Reshaping a nanobody against 5-formyltetrahydrofolate cyclo-ligase

A phenylalanine on a loop of the target, 5-formyltetrahydrofolate cyclo-ligase from Sporomusaceae, sits against several side chains of the starting nanobody. Nothing here is measured in a lab: structures and outcomes alike are computed.

Target: MEINKNAKMEMRKSILAVRRGLTREEVAAGSKRFAEHLCDWPVYKAAKNIMLYLAMPDEPHLEQVITHALAAGKTVCVPHMRETRGLMDAAIIADLNDLVVGQFNLLTPNPSTLKLLEPGELDLIVVPGVAYDKAGRRLGMGAGYYDRFLLKANKAELIGAAWAAQILATVPTDEHDRPVNYLLTEDGIFTCREGTM

Starting nanobody: EVQLVESGGGLVQPGGSLRLSCTASGMDYGIVNMGWYRQAPGNQRELAATISFNDITNYADSVKGRFTISRDKNTVYLQMNSLKPEDTAVYYCHLAIMEFDGEFEQYWGQGTQVTVSS

Numbering runs sequentially along each chain, not by an antibody scheme. Every change is in the binder, and each trial builds on and is compared with the best design so far, the incumbent.

What does Asn54→Arg do in CDR2?

Prediction: It scores above the starting design and becomes the incumbent. The asparagine has no steady partner, whereas arginine forms a salt bridge with target Glu63 and a hydrogen bond to the backbone of target Ala55. Its length and positive charge probably bring both within reach.

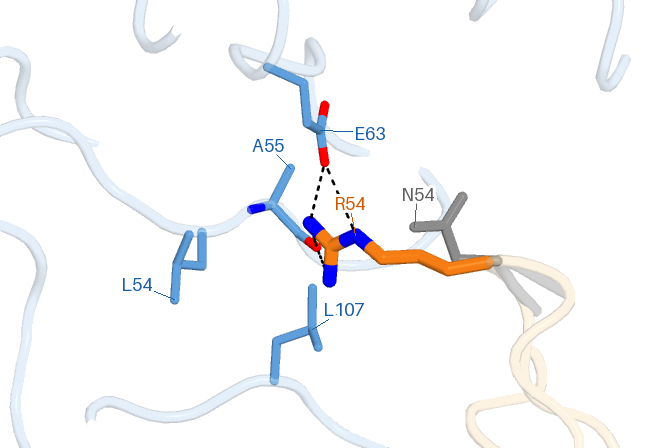
Asn54→Arg near target Ala55, Glu63 and Leu107, with the old side chain gray, the new one orange and target residues blue. Throughout, dashed lines are the polar contacts of just the one model drawn; only those that persist from model to model count as bonds in the text.

How does Ala96→Ile fare in CDR3?

Prediction: It ranks far lower and is discarded. Alanine rests against target Phe104, and with isoleucine the complex cannot be modelled reliably. There may be no room for a larger, branched side chain.

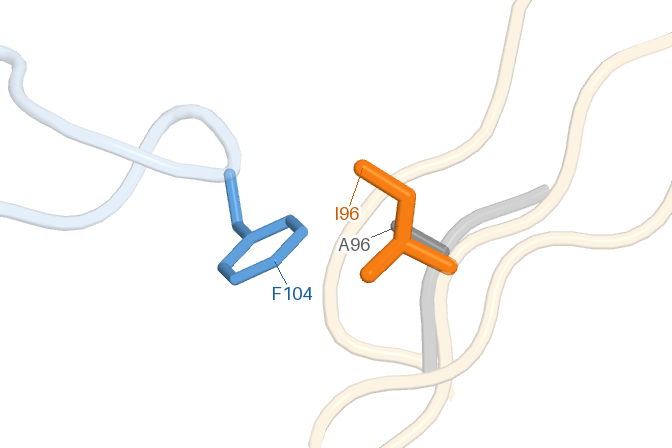
Ala96→Ile beside target Phe104.

What about Asp55→Asn/Ile56→Met in CDR2?

Prediction: This is a far poorer predicted binder, and the incumbent stays. Binder Asp55 pairs with target Arg24, while binder Ile56 lies against target Val101, Asn105 and Leu107. The changes remove a charge and swap a branched side chain for a flexible one. No dependable placement emerges, and either could be responsible.

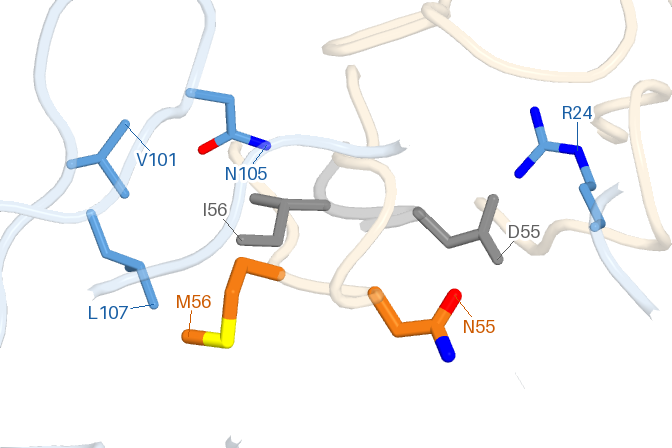
Asp55→Asn/Ile56→Met with target Arg24, Val101, Asn105 and Leu107.

What follows from Asp28→Trp/Gly102→Tyr, in CDR1 and CDR3?

Prediction: The pair scores below the incumbent and is dropped. Tryptophan keeps the backbone hydrogen bond to target Arg20 and adds packing on target Lys13 and Leu16. Tyrosine reaches target Met81 and Tyr145, where glycine only grazed Met141. However, binder Asp101 loses its salt bridge and hydrogen bond with target Arg85, which may offset the added packing.

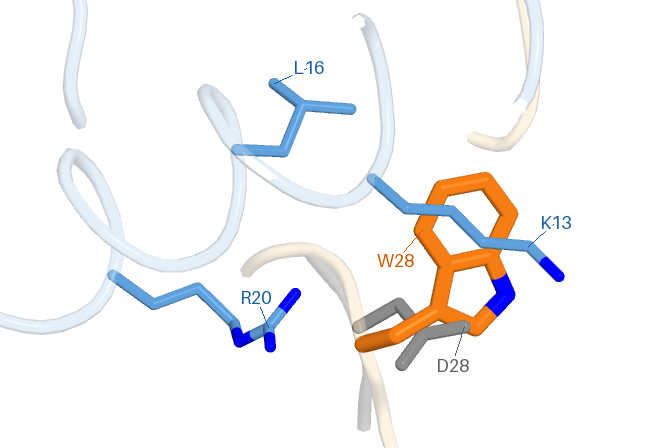
Asp28→Trp near target Lys13, Leu16 and Arg20.

How does CDR2 take Ile51→Glu/Phe53→Ser?

Prediction: The design ranks much lower and is set aside. Binder Ile51 hardly meets the target, but Phe53 covers target Met56 and Pro57. The variant has no reliable docked structure. Losing the ring could explain this, as could placing a charge at a position that usually faces the nanobody's core.

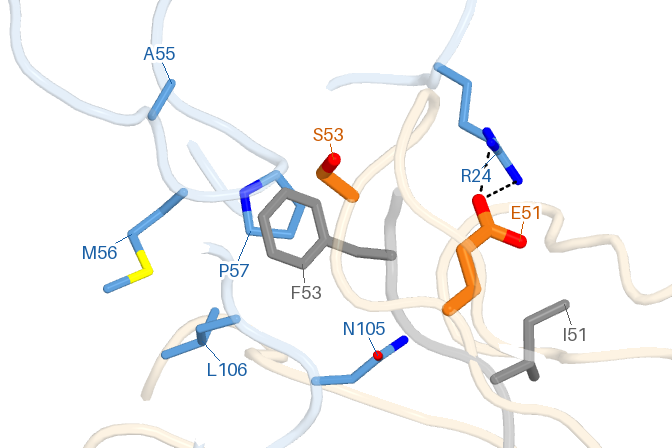
Ile51→Glu/Phe53→Ser near target Met56, Pro57 and Asn105.

Where does Met98→Ile/Gly102→Asp leave CDR3?

Prediction: The pair is expected to hurt badly and is not kept. Binder Met98 lies against target Met56 and Met141, and Gly102 brushes the latter. A shorter, branched side chain and a new acid may suit this greasy patch poorly, but the modelled placement is too uncertain to tell.

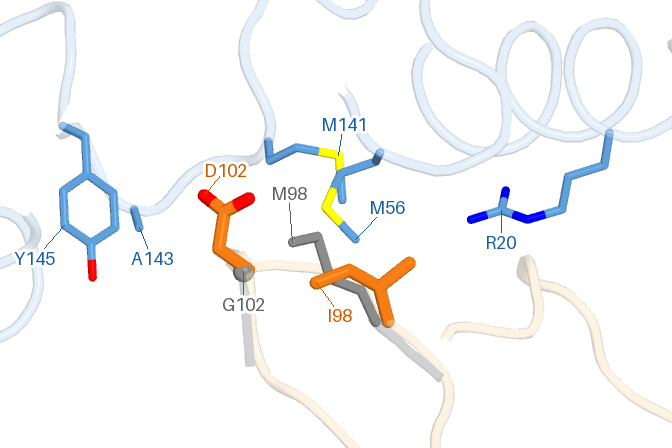
Met98→Ile/Gly102→Asp near target Met56, Met141 and Tyr145.

What comes of Phe100→Arg/Gly102→Phe in the same loop?

Prediction: This is a better predicted binder, and both changes carry forward. Position 100 gives up packing on target Met9, Arg12, Lys13 and Leu16 for a hydrogen bond to the backbone of target Gly142, despite the like charge of target Arg85 nearby. The new phenylalanine settles against target Met81 and Tyr145, natural partners for a ring. Tyrosine made those contacts too in a pair that ranked lower, so the ring alone cannot be credited.

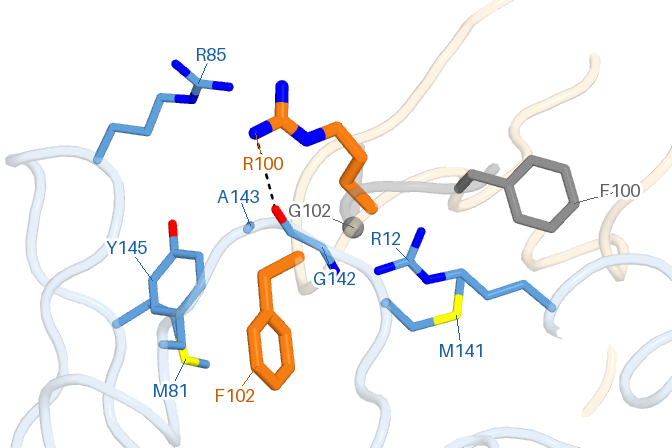
Phe100→Arg/Gly102→Phe with target Met81, Arg85, Gly142 and Tyr145.

What is the effect of Tyr29→Ser/Asn58→Lys, in CDR1 and CDR2?

Prediction: The design ranks higher and becomes the incumbent. Serine gives up the tyrosine's packing on target Leu16 and Met141, and position 58 only skims target Asn105 before and after. Elsewhere, binder Val32 gains target Pro57, and binder Phe53 gains target Ala55 and Met56, though binder Asp28 loses a salt bridge to target Lys13. The nanobody may be seating itself better, with neither change isolated as the cause.

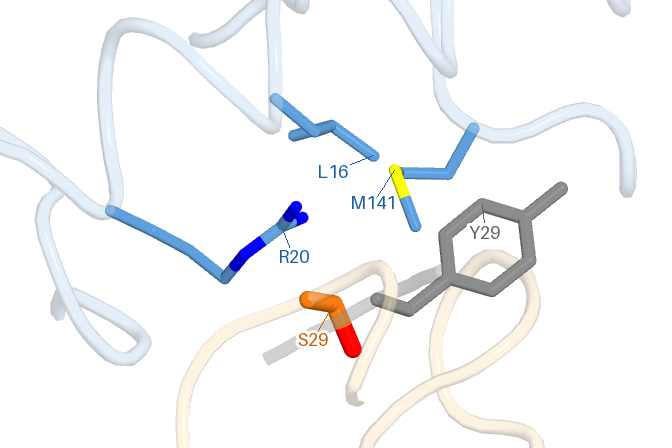
Tyr29→Ser near target Leu16, Arg20 and Met141.

How does Gly30→Pro affect CDR1?

Prediction: It is predicted to be strongly deleterious, so glycine stays. Both residues make only glancing contact around target Pro57 and Asp58. With proline, binder Val32, Phe53 and Met98 lose target Pro57, Ala55 and Met141, respectively. Its rigid backbone probably reshapes the loop and shifts the interface.

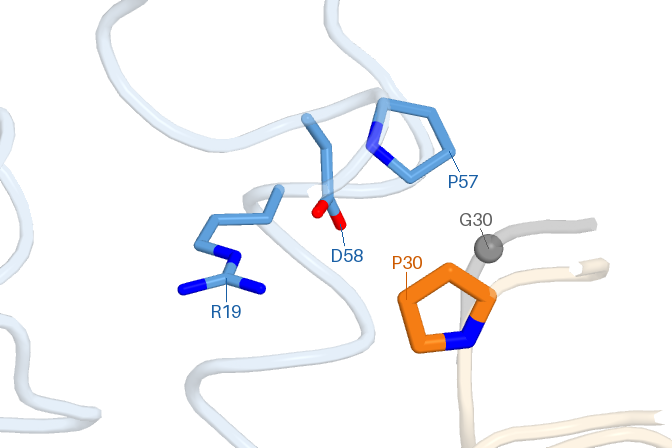
Gly30→Pro near target Arg19, Pro57 and Asp58.

What happens with Gly30→Pro/Ser52→Asn?

Prediction: The pair scores far below the incumbent and is discarded. Proline now touches target Pro57, and asparagine adds a backbone hydrogen bond from target Asn105 to the packing serine had there. But binder Met27 loses its hydrogen bond to target Arg20, and Val32 again leaves target Pro57. Proline alone is already costly, so the asparagine's share is unclear.

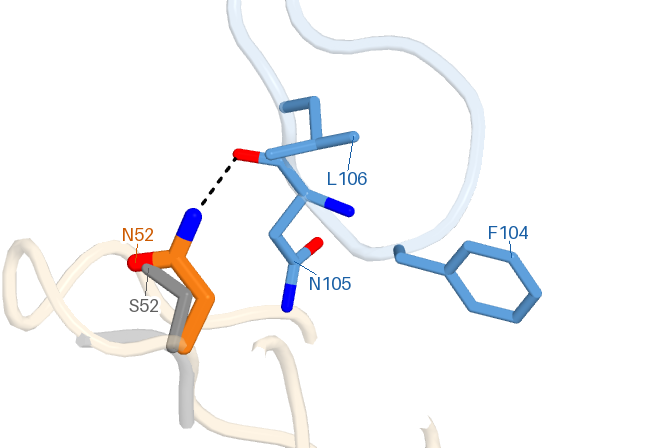
Ser52→Asn beside target Phe104, Asn105 and Leu106.

What does Phe53→Gly/Ile56→Phe do to CDR2?

Prediction: It ranks far lower, and neither change is kept. Glycine abandons the ring's packing on target Ala55, Met56 and Pro57. Phenylalanine at 56 loses the isoleucine's fit against target Val101 and Leu107 and its backbone hydrogen bond to target Asn105. Shape seems to matter here as well as hydrophobicity.

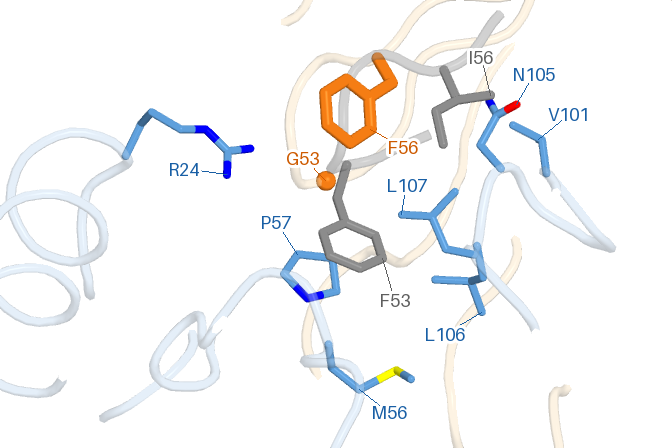
Phe53→Gly/Ile56→Phe with target Met56, Pro57, Val101, Asn105 and Leu107.

And Thr57→Glu/Arg100→Gly, in CDR2 and CDR3?

Prediction: This is a much poorer predicted binder, leaving the incumbent in place. Position 57 stays marginal to target Asn105, and glycine removes the like charge near target Arg85. Yet binder Asp55 loses its salt bridge to target Arg24, and binder Asp101 its hydrogen bond to the backbone of target Met141. Both loops may be disturbed.

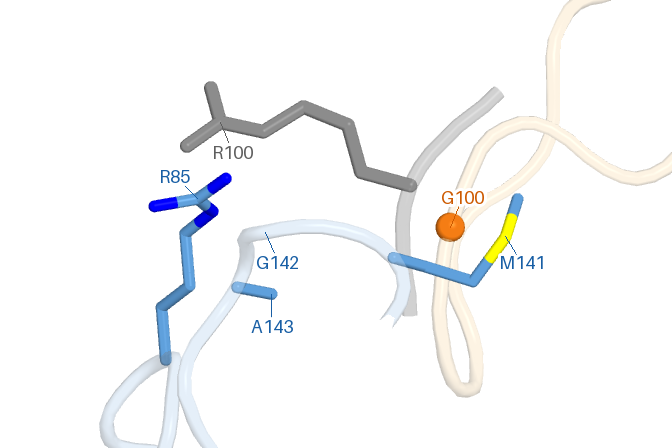
Arg100→Gly near target Arg85, Met141 and Gly142.

How does Thr57→Ile fare by itself?

Prediction: It is expected to hurt greatly and is dropped. Threonine just brushes target Asn105, and isoleucine has no consistent target contact. So small a difference does not explain the result.

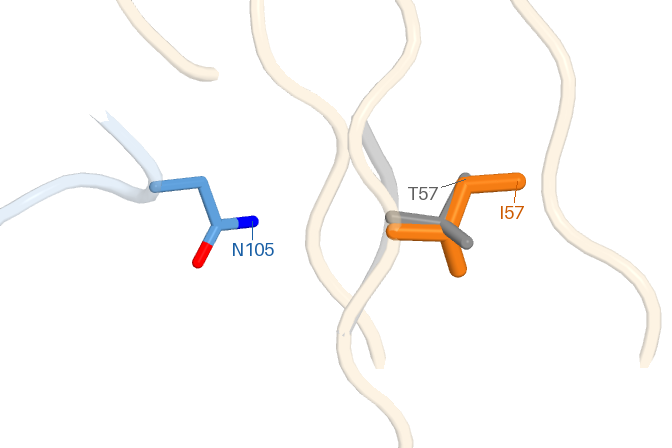
Thr57→Ile near target Asn105.

What results from Ser29→Thr/Asn33→Leu in CDR1?

Prediction: The design scores far below the incumbent and is not adopted. Position 29 remains peripheral. Leucine still lies against target Phe104 and Asn105 but cannot make the asparagine's hydrogen bond to the latter. Binder Ser52 and His94 also lose contact with this target loop, suggesting a looser fit.

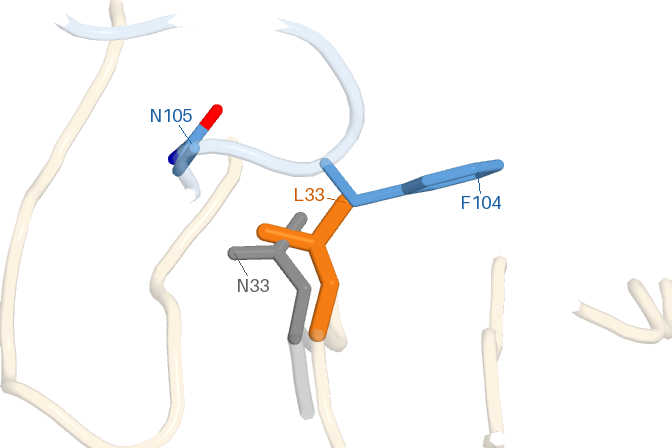
Asn33→Leu beside target Phe104 and Asn105.

What about Asn33→Val alone?

Prediction: It ranks lower, though less sharply than the preceding pair, and asparagine stays. Valine also keeps the packing on target Phe104 and Asn105 while losing the hydrogen bond. Both nonpolar replacements point to that polar link being useful.

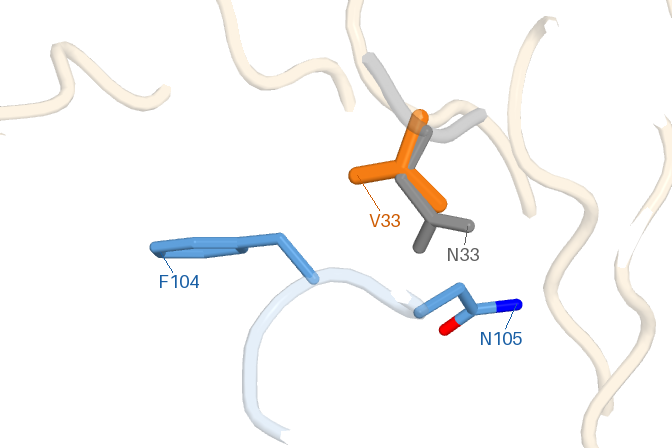
Asn33→Val beside target Phe104 and Asn105.

How does Ser52→Asn/Phe102→Leu turn out?

Prediction: The pair is predicted to be highly deleterious and is discarded. Asparagine again bonds to the backbone of target Asn105, and again binder Asn33 loses its packing there, perhaps through crowding. Leucine keeps target Met81 but misses the Tyr145 that phenylalanine reaches. Either change could account for the fall.

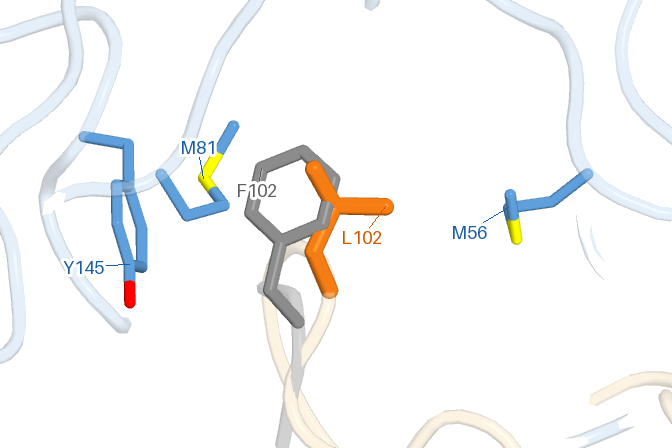
Phe102→Leu near target Met56, Met81 and Tyr145.

What does Gln106→Glu do in CDR3?

Prediction: It ranks much lower, so glutamine remains. Both side chains rest on target Phe104, and the contacts shift too little to explain the drop. A negative charge may be costly beside that nonpolar ring.

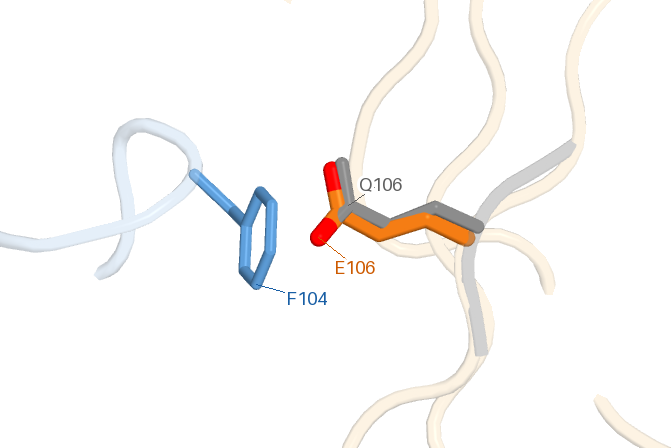
Gln106→Glu beside target Phe104.

The best design overall carries Tyr29→Ser/Asn54→Arg/Asn58→Lys/Phe100→Arg/Gly102→Phe. It ranks far higher than the start, and its interface is predicted with confidence.

Final nanobody: EVQLVESGGGLVQPGGSLRLSCTASGMDSGIVNMGWYRQAPGNQRELAATISFRDITKYADSVKGRFTISRDKNTVYLQMNSLKPEDTAVYYCHLAIMERDFEFEQYWGQGTQVTVSS

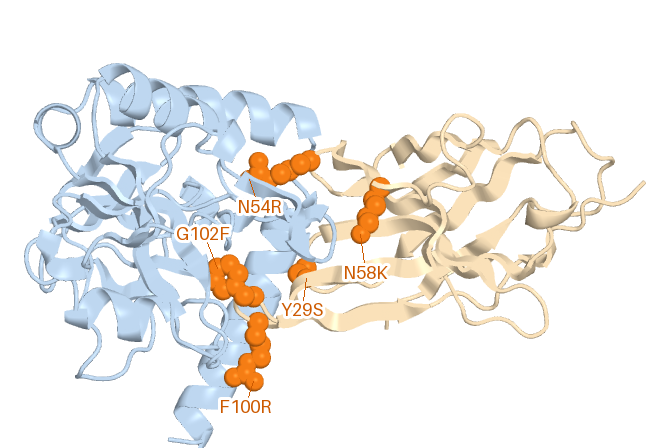
The whole final complex, with the target pale blue, the binder pale orange and side chains that differ from the start as orange spheres.

What does this target want from a binder?

The predictions favor a close fit around target Phe104 and Asn105. In the binder, that means a small alanine at 96, a neutral glutamine at 106 and a hydrogen-bonding asparagine at 33, supported by Thr50, Ser52, His94 and the binder's own Phe104.

They also favor matched charges in CDR2. Binder Arg54, the only improvement traced to a single change, pairs with target Glu63, while binder Asp55 pairs with target Arg24. In CDR3, binder Glu103 meets target Arg85.

Hydrophobic packing completes the preferred interface: binder Phe53 on target Ala55 through Pro57, Ile56 on target Val101 and Leu107, Met98 on target Met56 and Met141, and Phe102 on target Met81 and Tyr145. These binder positions are varied only in pairs, so their individual worth is less certain.

In the binder, the predictions argue against proline at 30, nonpolar replacements at 33, isoleucine at 57 or 96, and glutamate at 106. Extra contact at a changed position does not by itself earn a higher rank, especially when established contacts elsewhere are lost.